Student: The target is a nuclear transport factor 2 family protein from Lactobacillales.

Target sequence: MTEQLLEKHFRQVNRAMVDQDIDTLEVLLDKEMSLIHMTGYVQPKAEWLADIASGQMSYFSSTHEKVENVKIEGNRAKMTSYDLVEASIWGSTRHTWRLKMDVHFEKKDGDWKIVKQIASTF

Starting binder: DDDDDDDEEVYELIRLFISLLVYLAKKGNPEQMKKIVKYVKKNPYFEEIIKKDKGKSDIIEEFKKLIK

Folding the sequences together gives this model.
Amino acid sequence: MTEQLLEKHFRQVNRAMVDQDIDTLEVLLDKEMSLIHMTGYVQPKAEWLADIASGQMSYFSSTHEKVENVKIEGNRAKMTSYDLVEASIWGSTRHTWRLKMDVHFEKKDGDWKIVKQIASTF
Amino acid sequence: DDDDDDDEEVYELIRLFISLLVYLAKKGNPEQMKKIVKYVKKNPYFEEIIKKDKGKSDIIEEFKKLIK
């Protein structure tokens, strides 16, 4: 049940980024969340959301494959998500990335928030 | 190196690194640029890619200039 909630939470993030739904992203992501890109660049939440809003990061589709390695310990959780994400990142060519996302959650005020996303490929 | 033509994913990663460095330059973030360049220079994966290309692609030559 909680595992399915965490998976649903991350899928809502991916849908919101494709839809440029900044308001939903603000709710789902912790204010201190960072996105570690597969380049190793650590991008703060505010910068990532600004790049989505401006179109410097354009997400065209996200196809969810699976989650695995779900671990829940009290108010902290993590999982690995496998998604196909079609994007143009910082003006790069539109490309579909096979993303392996290590997603970290903390439960705050009764709600799970994503506190870190770490991208690699599969 | 029999897979040069099948290494499209590698070139897409290189394009992403180039785009990142350009992005960081526009933001005026030399500290993060230095970190990315240092990472690339210390990682033998990128050295091998540059070596296998043998100067034949414009994208690798651009990458080399940016990480110089």

Tutor: Every structure and every change in binding here comes from computation, not measurement.

Student: The first trial edits the binder with E9->M + Y23->T + K27->R. What happens?

Tutor: Binder E9 grazes target H95. Y23 hydrogen-bonds to target E47 and D51 and rests against Q56 and W90, while binder K27 forms a salt bridge with target E47. The trial is disfavored by the calculation, so the starting design remains the current lead. R27 pairs with both acids, but T23 keeps only target W90, which binder L16 loses. Threonine is probably too short to replace tyrosine's hydrogen bonds.

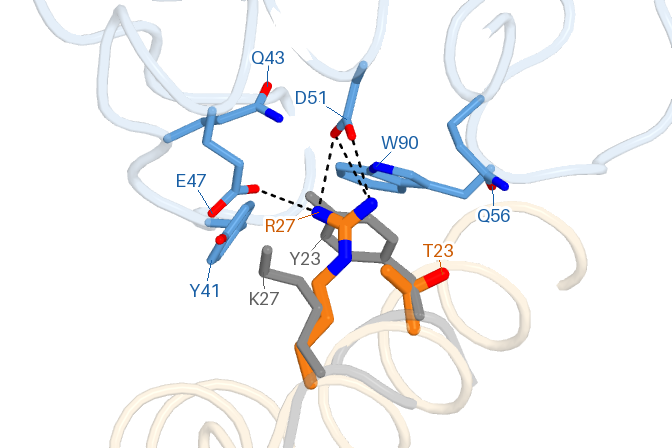
Y23->T + K27->R near target E47, D51 and W90, with old side chains gray, new ones orange and target residues blue. These views use one predicted model apiece and draw its polar contacts as dashes; some don't hold up in repeat predictions, and the text doesn't count them.

Student: What about L13->M + R15->D + Y39->R?

Tutor: Binder L13 lies against target M38, while R15 and Y39 only brush target T93 and T39, respectively. The result is superior by the score and becomes the current lead. M13 adds target W97, D15 hydrogen-bonds to target T93 and touches S92, and R39 bonds to the backbone of target T39 and touches G40. Binder S19 also gains a bond to the backbone of target S92. Turning glancing contacts into hydrogen bonds plausibly helps, though no single edit can be credited.

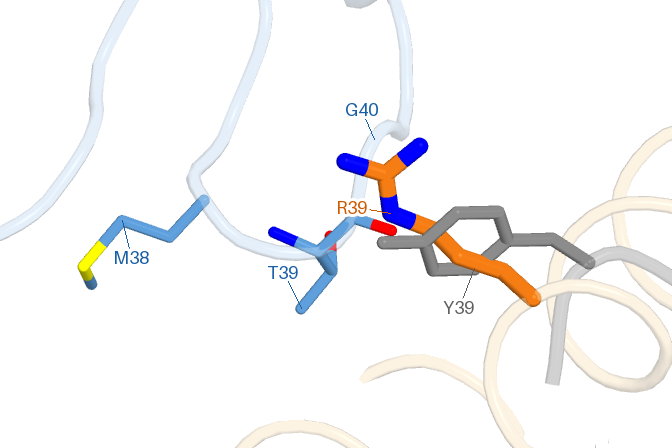
Y39->R beside target M38, T39 and G40.

Student: How does D15->E + Y23->F + L24->I fare?

Tutor: D15 bonds to target T93, Y23 bonds to target E47 and D51, and L24 leans on target Y41. The combination is predicted to be severely damaging, and no reliable complex emerges. Phenylalanine lacks the hydroxyl that engages the acids, and the longer glutamate may fit poorly beside T93.

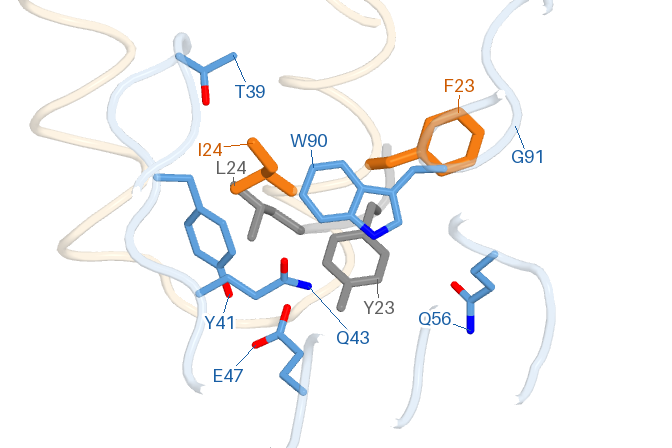
Y23->F + L24->I near target Y41, E47 and W90.

Student: And D15->T + F17->L + L20->M?

Tutor: D15 engages target S92 and T93, F17 meets target T39, and L20 sits among target T39, Y41 and W90. This is far inferior by the score. L17 and M20 keep their partners, but T15 has no lasting contact, binder S19 loses its hydrogen bond and binder R39 its packing. The thinner polar network may be responsible.

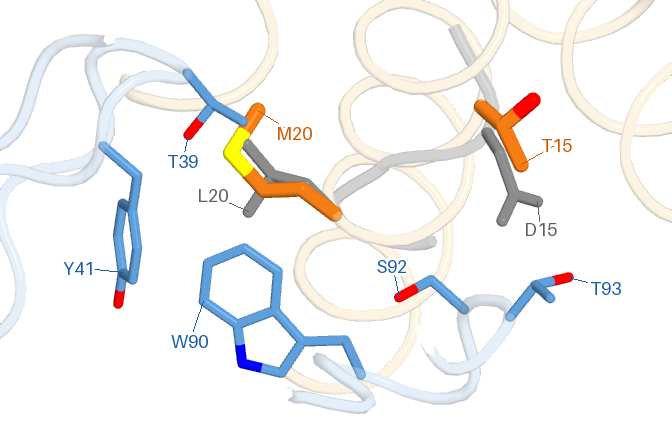
L20->M + D15->T with target T39, Y41, W90, S92 and T93.

Student: What comes of L16->M + L24->F + R39->Q?

Tutor: L16 nestles among target T39, I89 and W97, L24 meets target Y41, and R39 lies along target T39 and G40. The calculation strongly disfavors the trial. M16 adds target M38 and W90, and F24 keeps Y41, but binder I36 loses that ring and Q39 retains only the backbone bond. Lost packing may outweigh methionine's wider reach.

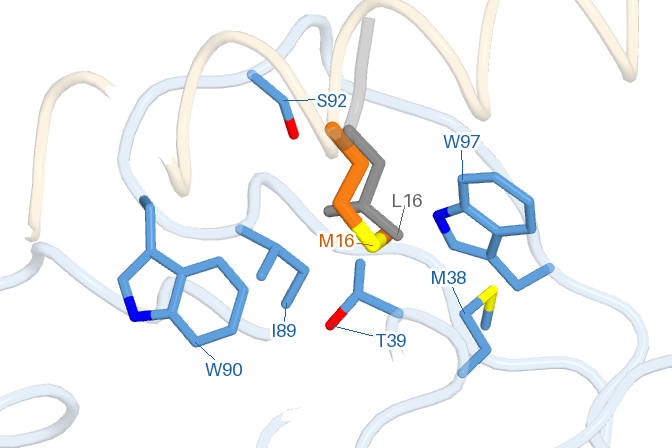
L16->M among target M38, T39, I89, W90 and W97.

Student: What about E12->D + L16->Q + L24->F?

Tutor: E12 rests on target H95, L16 on target T39, I89 and W97, and L24 on target Y41. The design is much inferior by the score and cannot be placed with confidence. One likely cost is putting glutamine's polar amide against a largely hydrophobic patch.

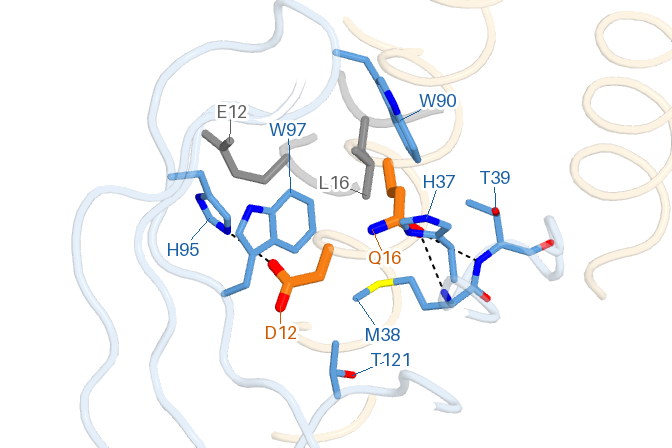
L16->Q + E12->D near target T39, W90, H95 and W97.

Student: How about E12->H + V22->K + Q32->N?

Tutor: E12 touches target H95, Q32 touches target Y41, and V22 has no regular partner. These edits are predicted to be advantageous, and all three enter the current lead. H12 contacts both target H95 and W97, N32 keeps Y41, and K22 stays off the interface. Histidine's ring may suit those aromatic neighbors, although its effect is not isolated.

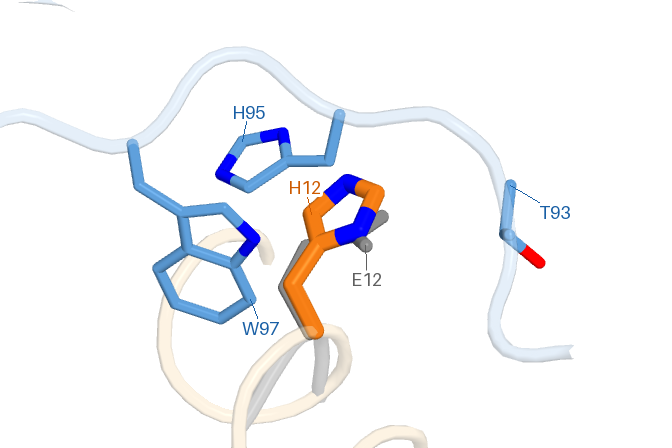
E12->H beside target T93, H95 and W97.

Student: What does I14->L + K27->R + D58->K do?

Tutor: Binder I14 and D58 have no stable hold on the target, and K27 now only skims target E47. The calculation disfavors this set. None of the new side chains makes a persistent contact, so the interface offers no clear explanation.

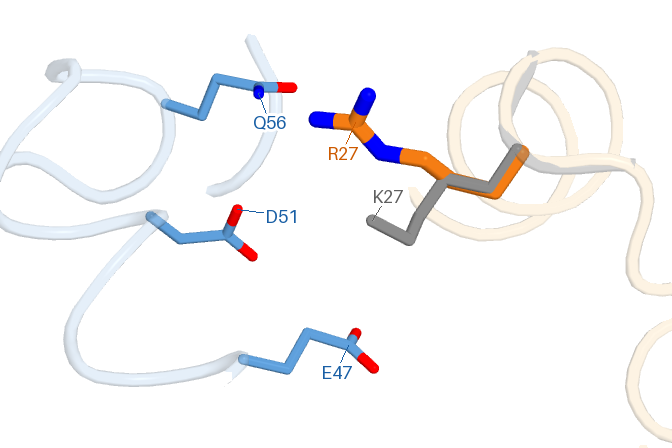
K27->R near target E47, D51 and Q56.

Student: And E9->S + H12->T + L24->V?

Tutor: In the current lead, E9 hydrogen-bonds to target H95, H12 lies against target H95 and W97, and L24 meets target Y41. The trial is predicted to be highly damaging. T12 and V24 keep their partners and binder Y23 gains Y41, but S9 loses the bond. Binder L16 and I36 also lose target W90 and Y41, respectively. Shorter side chains may loosen the fit.

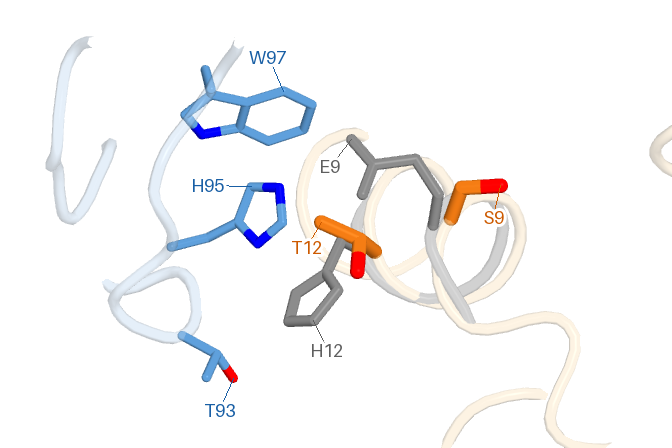
H12->T + E9->S beside target T93, H95 and W97.

Student: What follows from L16->F + Y23->V + R39->P?

Tutor: L16 contacts target T39, I89, W90 and W97, Y23 bonds to the target's two acids, and R39 to its backbone at T39. This is heavily disfavored by the calculation, with no dependable binding arrangement. Phenylalanine may crowd the patch, valine's side chain cannot hydrogen-bond, and proline could distort the binder's second helix.

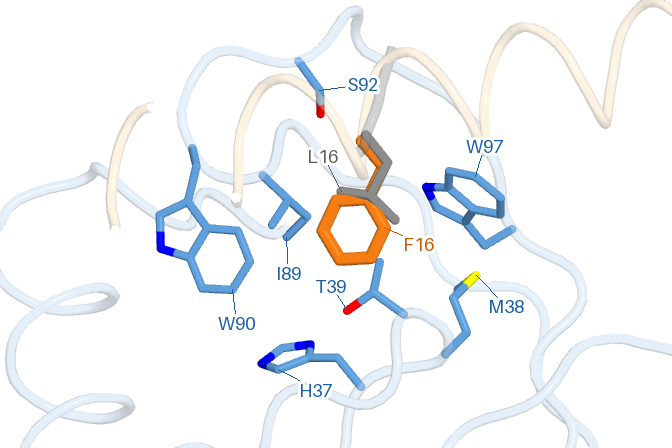
L16->F among target T39, I89, W90 and W97.

Student: How does D5->E + K56->N + F63->L compare?

Tutor: These binder residues sit in the first helix, a loop and the fourth helix, none in sustained contact with the target. The edits are predicted to be tolerated, with about no change, and are not kept. The replacements also stay clear of the target, which probably explains it.

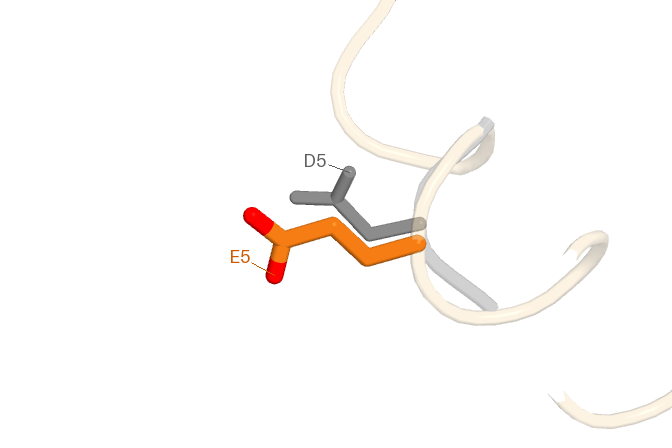
D5->E, with no target residue close enough to draw.

Student: What about L16->I + S19->G + L20->N?

Tutor: All three original residues touch target W90. L16 also meets target T39, I89 and W97, S19 bonds to target S92, and L20 meets target T39 and Y41. The result is roughly level by the score, so the current lead stands. I16 keeps I89 and W97, G19 only grazes W90, and N20 keeps leucine's partners while adding a hydrogen bond to T39. That bond may offset the lost contacts.

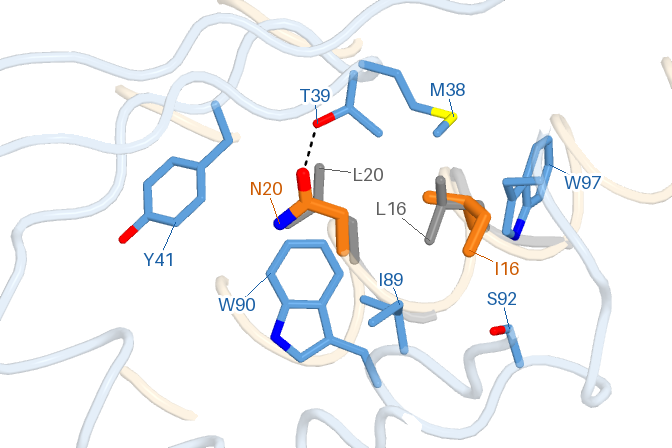
L16->I + L20->N with target T39, Y41, I89, W90 and W97.

Student: And L16->A + S19->D + L20->K?

Tutor: The same three binder residues start out gathered around target W90. This version is far inferior by the score, and its placement is uncertain. Alanine probably leaves a gap, while two charged groups would be costly to bury beside tryptophan.

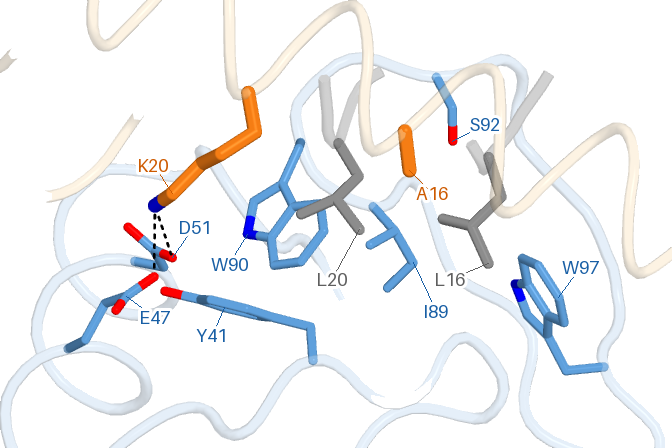
L16->A + L20->K near target Y41, I89, W90 and W97.

Student: What happens with Y23->K + K27->R + N29->D?

Tutor: Y23 bonds to target E47 and D51 and touches W90, while binder K27 and loop residue N29 brush target E47 and Y41, respectively. The set is predicted to be tolerated, about even with the current lead, and is not adopted. K23 forms salt bridges with both acids and keeps W90. R27 pairs with E47 and hydrogen-bonds to Y41, while D29 has no partner. Positive charge here plausibly substitutes for tyrosine's bonds.

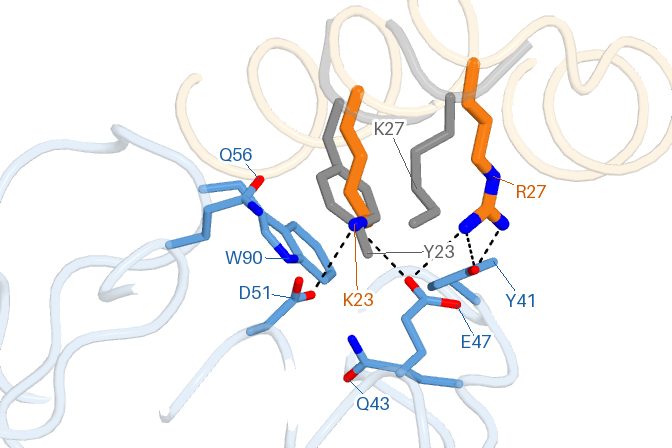
Y23->K + K27->R beside target Y41, E47, D51 and W90.

Student: How about L16->K + S19->G + L20->M?

Tutor: L16 occupies the patch around target I89 and W97, S19 bonds to target S92, and L20 spans target T39, Y41 and W90. The calculation strongly disfavors the edits and yields no trustworthy complex. Burying lysine's charge is a likely cause, since G19 also appears in a tolerated design, but M20 may contribute.

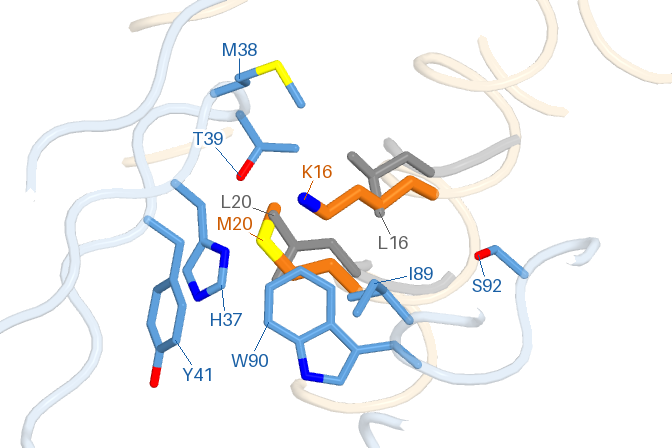
L16->K + L20->M near target T39, Y41, I89 and W90.

Student: What does E9->D + Y23->H + L24->V give?

Tutor: E9 bonds to target H95, Y23 bonds to target E47 and D51, and L24 rests on target Y41. The trial is predicted to be very damaging, leaving no convincing model of the contacts. Each replacement is shorter and may struggle to reproduce the original fit.

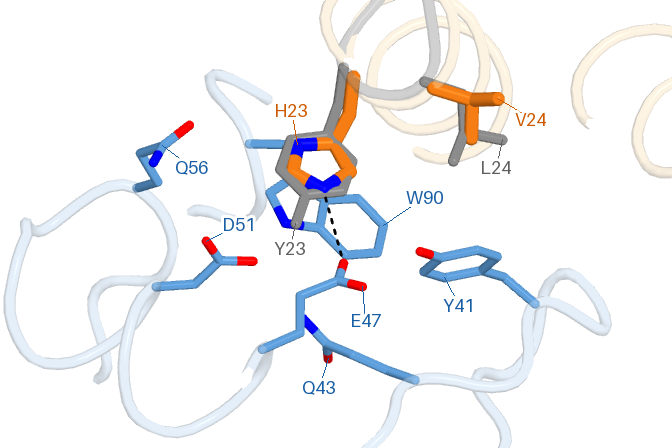
Y23->H + L24->V with target Y41, E47, D51 and W90.

Student: And E9->H + D15->S + N29->V?

Tutor: E9 bonds to target H95, D15 engages target S92 and T93, and N29 skims target Y41. This is inferior by the score. H9 shifts to target W97, S15 keeps the T93 bonds but loses S92, and V29 makes no stable contact. Binder H12 gains hydrogen bonds, while binder L16 trades target W90 for M38. These mixed changes leave the cause unclear.

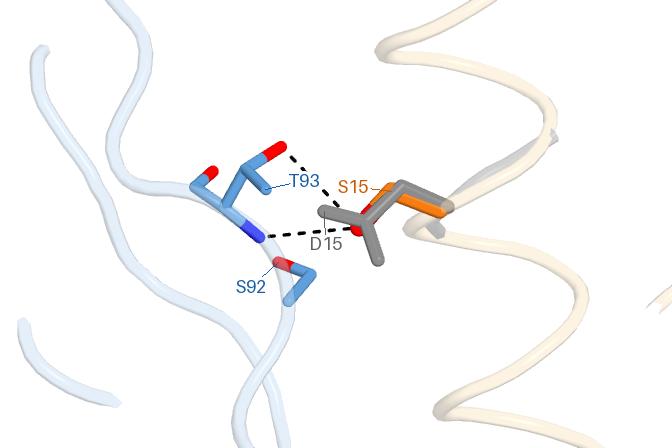
D15->S beside target S92 and T93.

Student: How does E9->L + Y23->K + N29->I fare?

Tutor: Again E9 bonds to target H95, Y23 bonds to target E47 and D51, and N29 grazes target Y41. The calculation disfavors this by a wide margin. L9 touches target W97, K23 bridges both acids, and I29 has no partner. Binder N32 and I36 lose target Y41, and binder R39 loses its backbone bond. Since K23 is tolerated alongside R27 and D29, the cost may lie in these second-helix losses or the missing H95 bond.

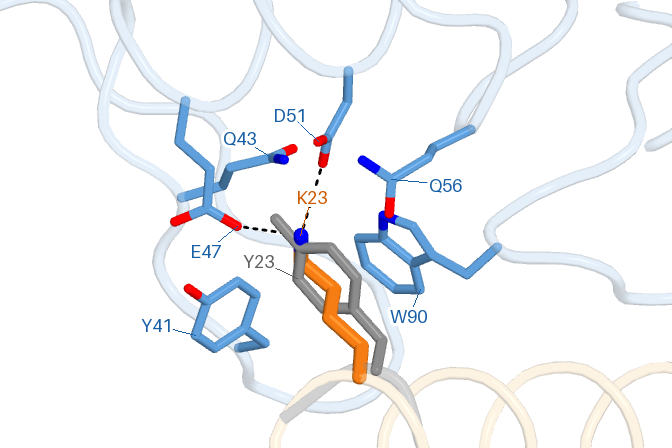
Y23->K near target E47, D51 and W90.

Student: Which design comes out best overall?

Tutor: The current lead, carrying L13->M + R15->D + Y39->R and E12->H + V22->K + Q32->N. It is superior to the start by the score, and its interface is predicted with confidence.

Final binder: DDDDDDDEEVYHMIDLFISLLKYLAKKGNPENMKKIVKRVKKNPYFEEIIKKDKGKSDIIEEFKKLIK

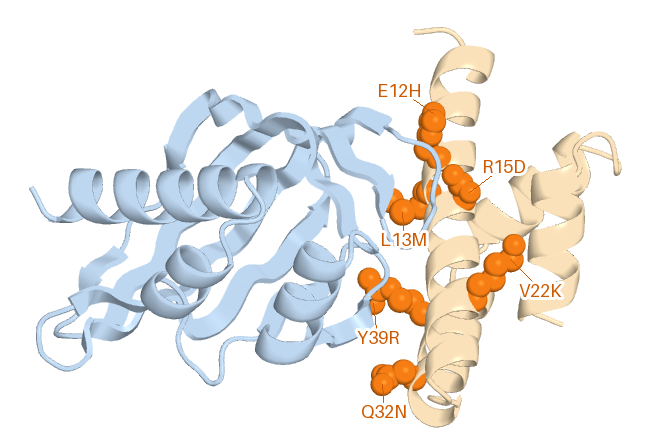
The whole final complex, with the target pale blue, the binder pale orange and side chains that differ from the start as orange spheres.

Student: What does this target want from a binder?

Tutor: The edits come in groups, so preferences at single positions are inferences. The predictions favor a hydrophobic face on the binder's first helix, with M13, L16, F17, L20 and L24 covering target M38, T39, Y41, I89, W90 and W97. Binder position 16 appears to need leucine or isoleucine, while position 20 can also accept a hydrogen-bonding asparagine.

Around that face, they favor binder E9 and H12 at target H95, binder D15 and S19 bonding to target T93 and S92, and binder Y23 reaching target E47 and D51. Lysine can stand in for that tyrosine in one combination. On the binder's second helix, N32 and I36 cover target Y41, and R39 bonds to the target backbone.

The predictions argue against polar, charged, tiny or larger residues at binder position 16, and against side chains at 23 that cannot bond to both acids. Every trial replacing binder E9, D15, L24 or R39 is also disfavored, even when the substitution looks conservative.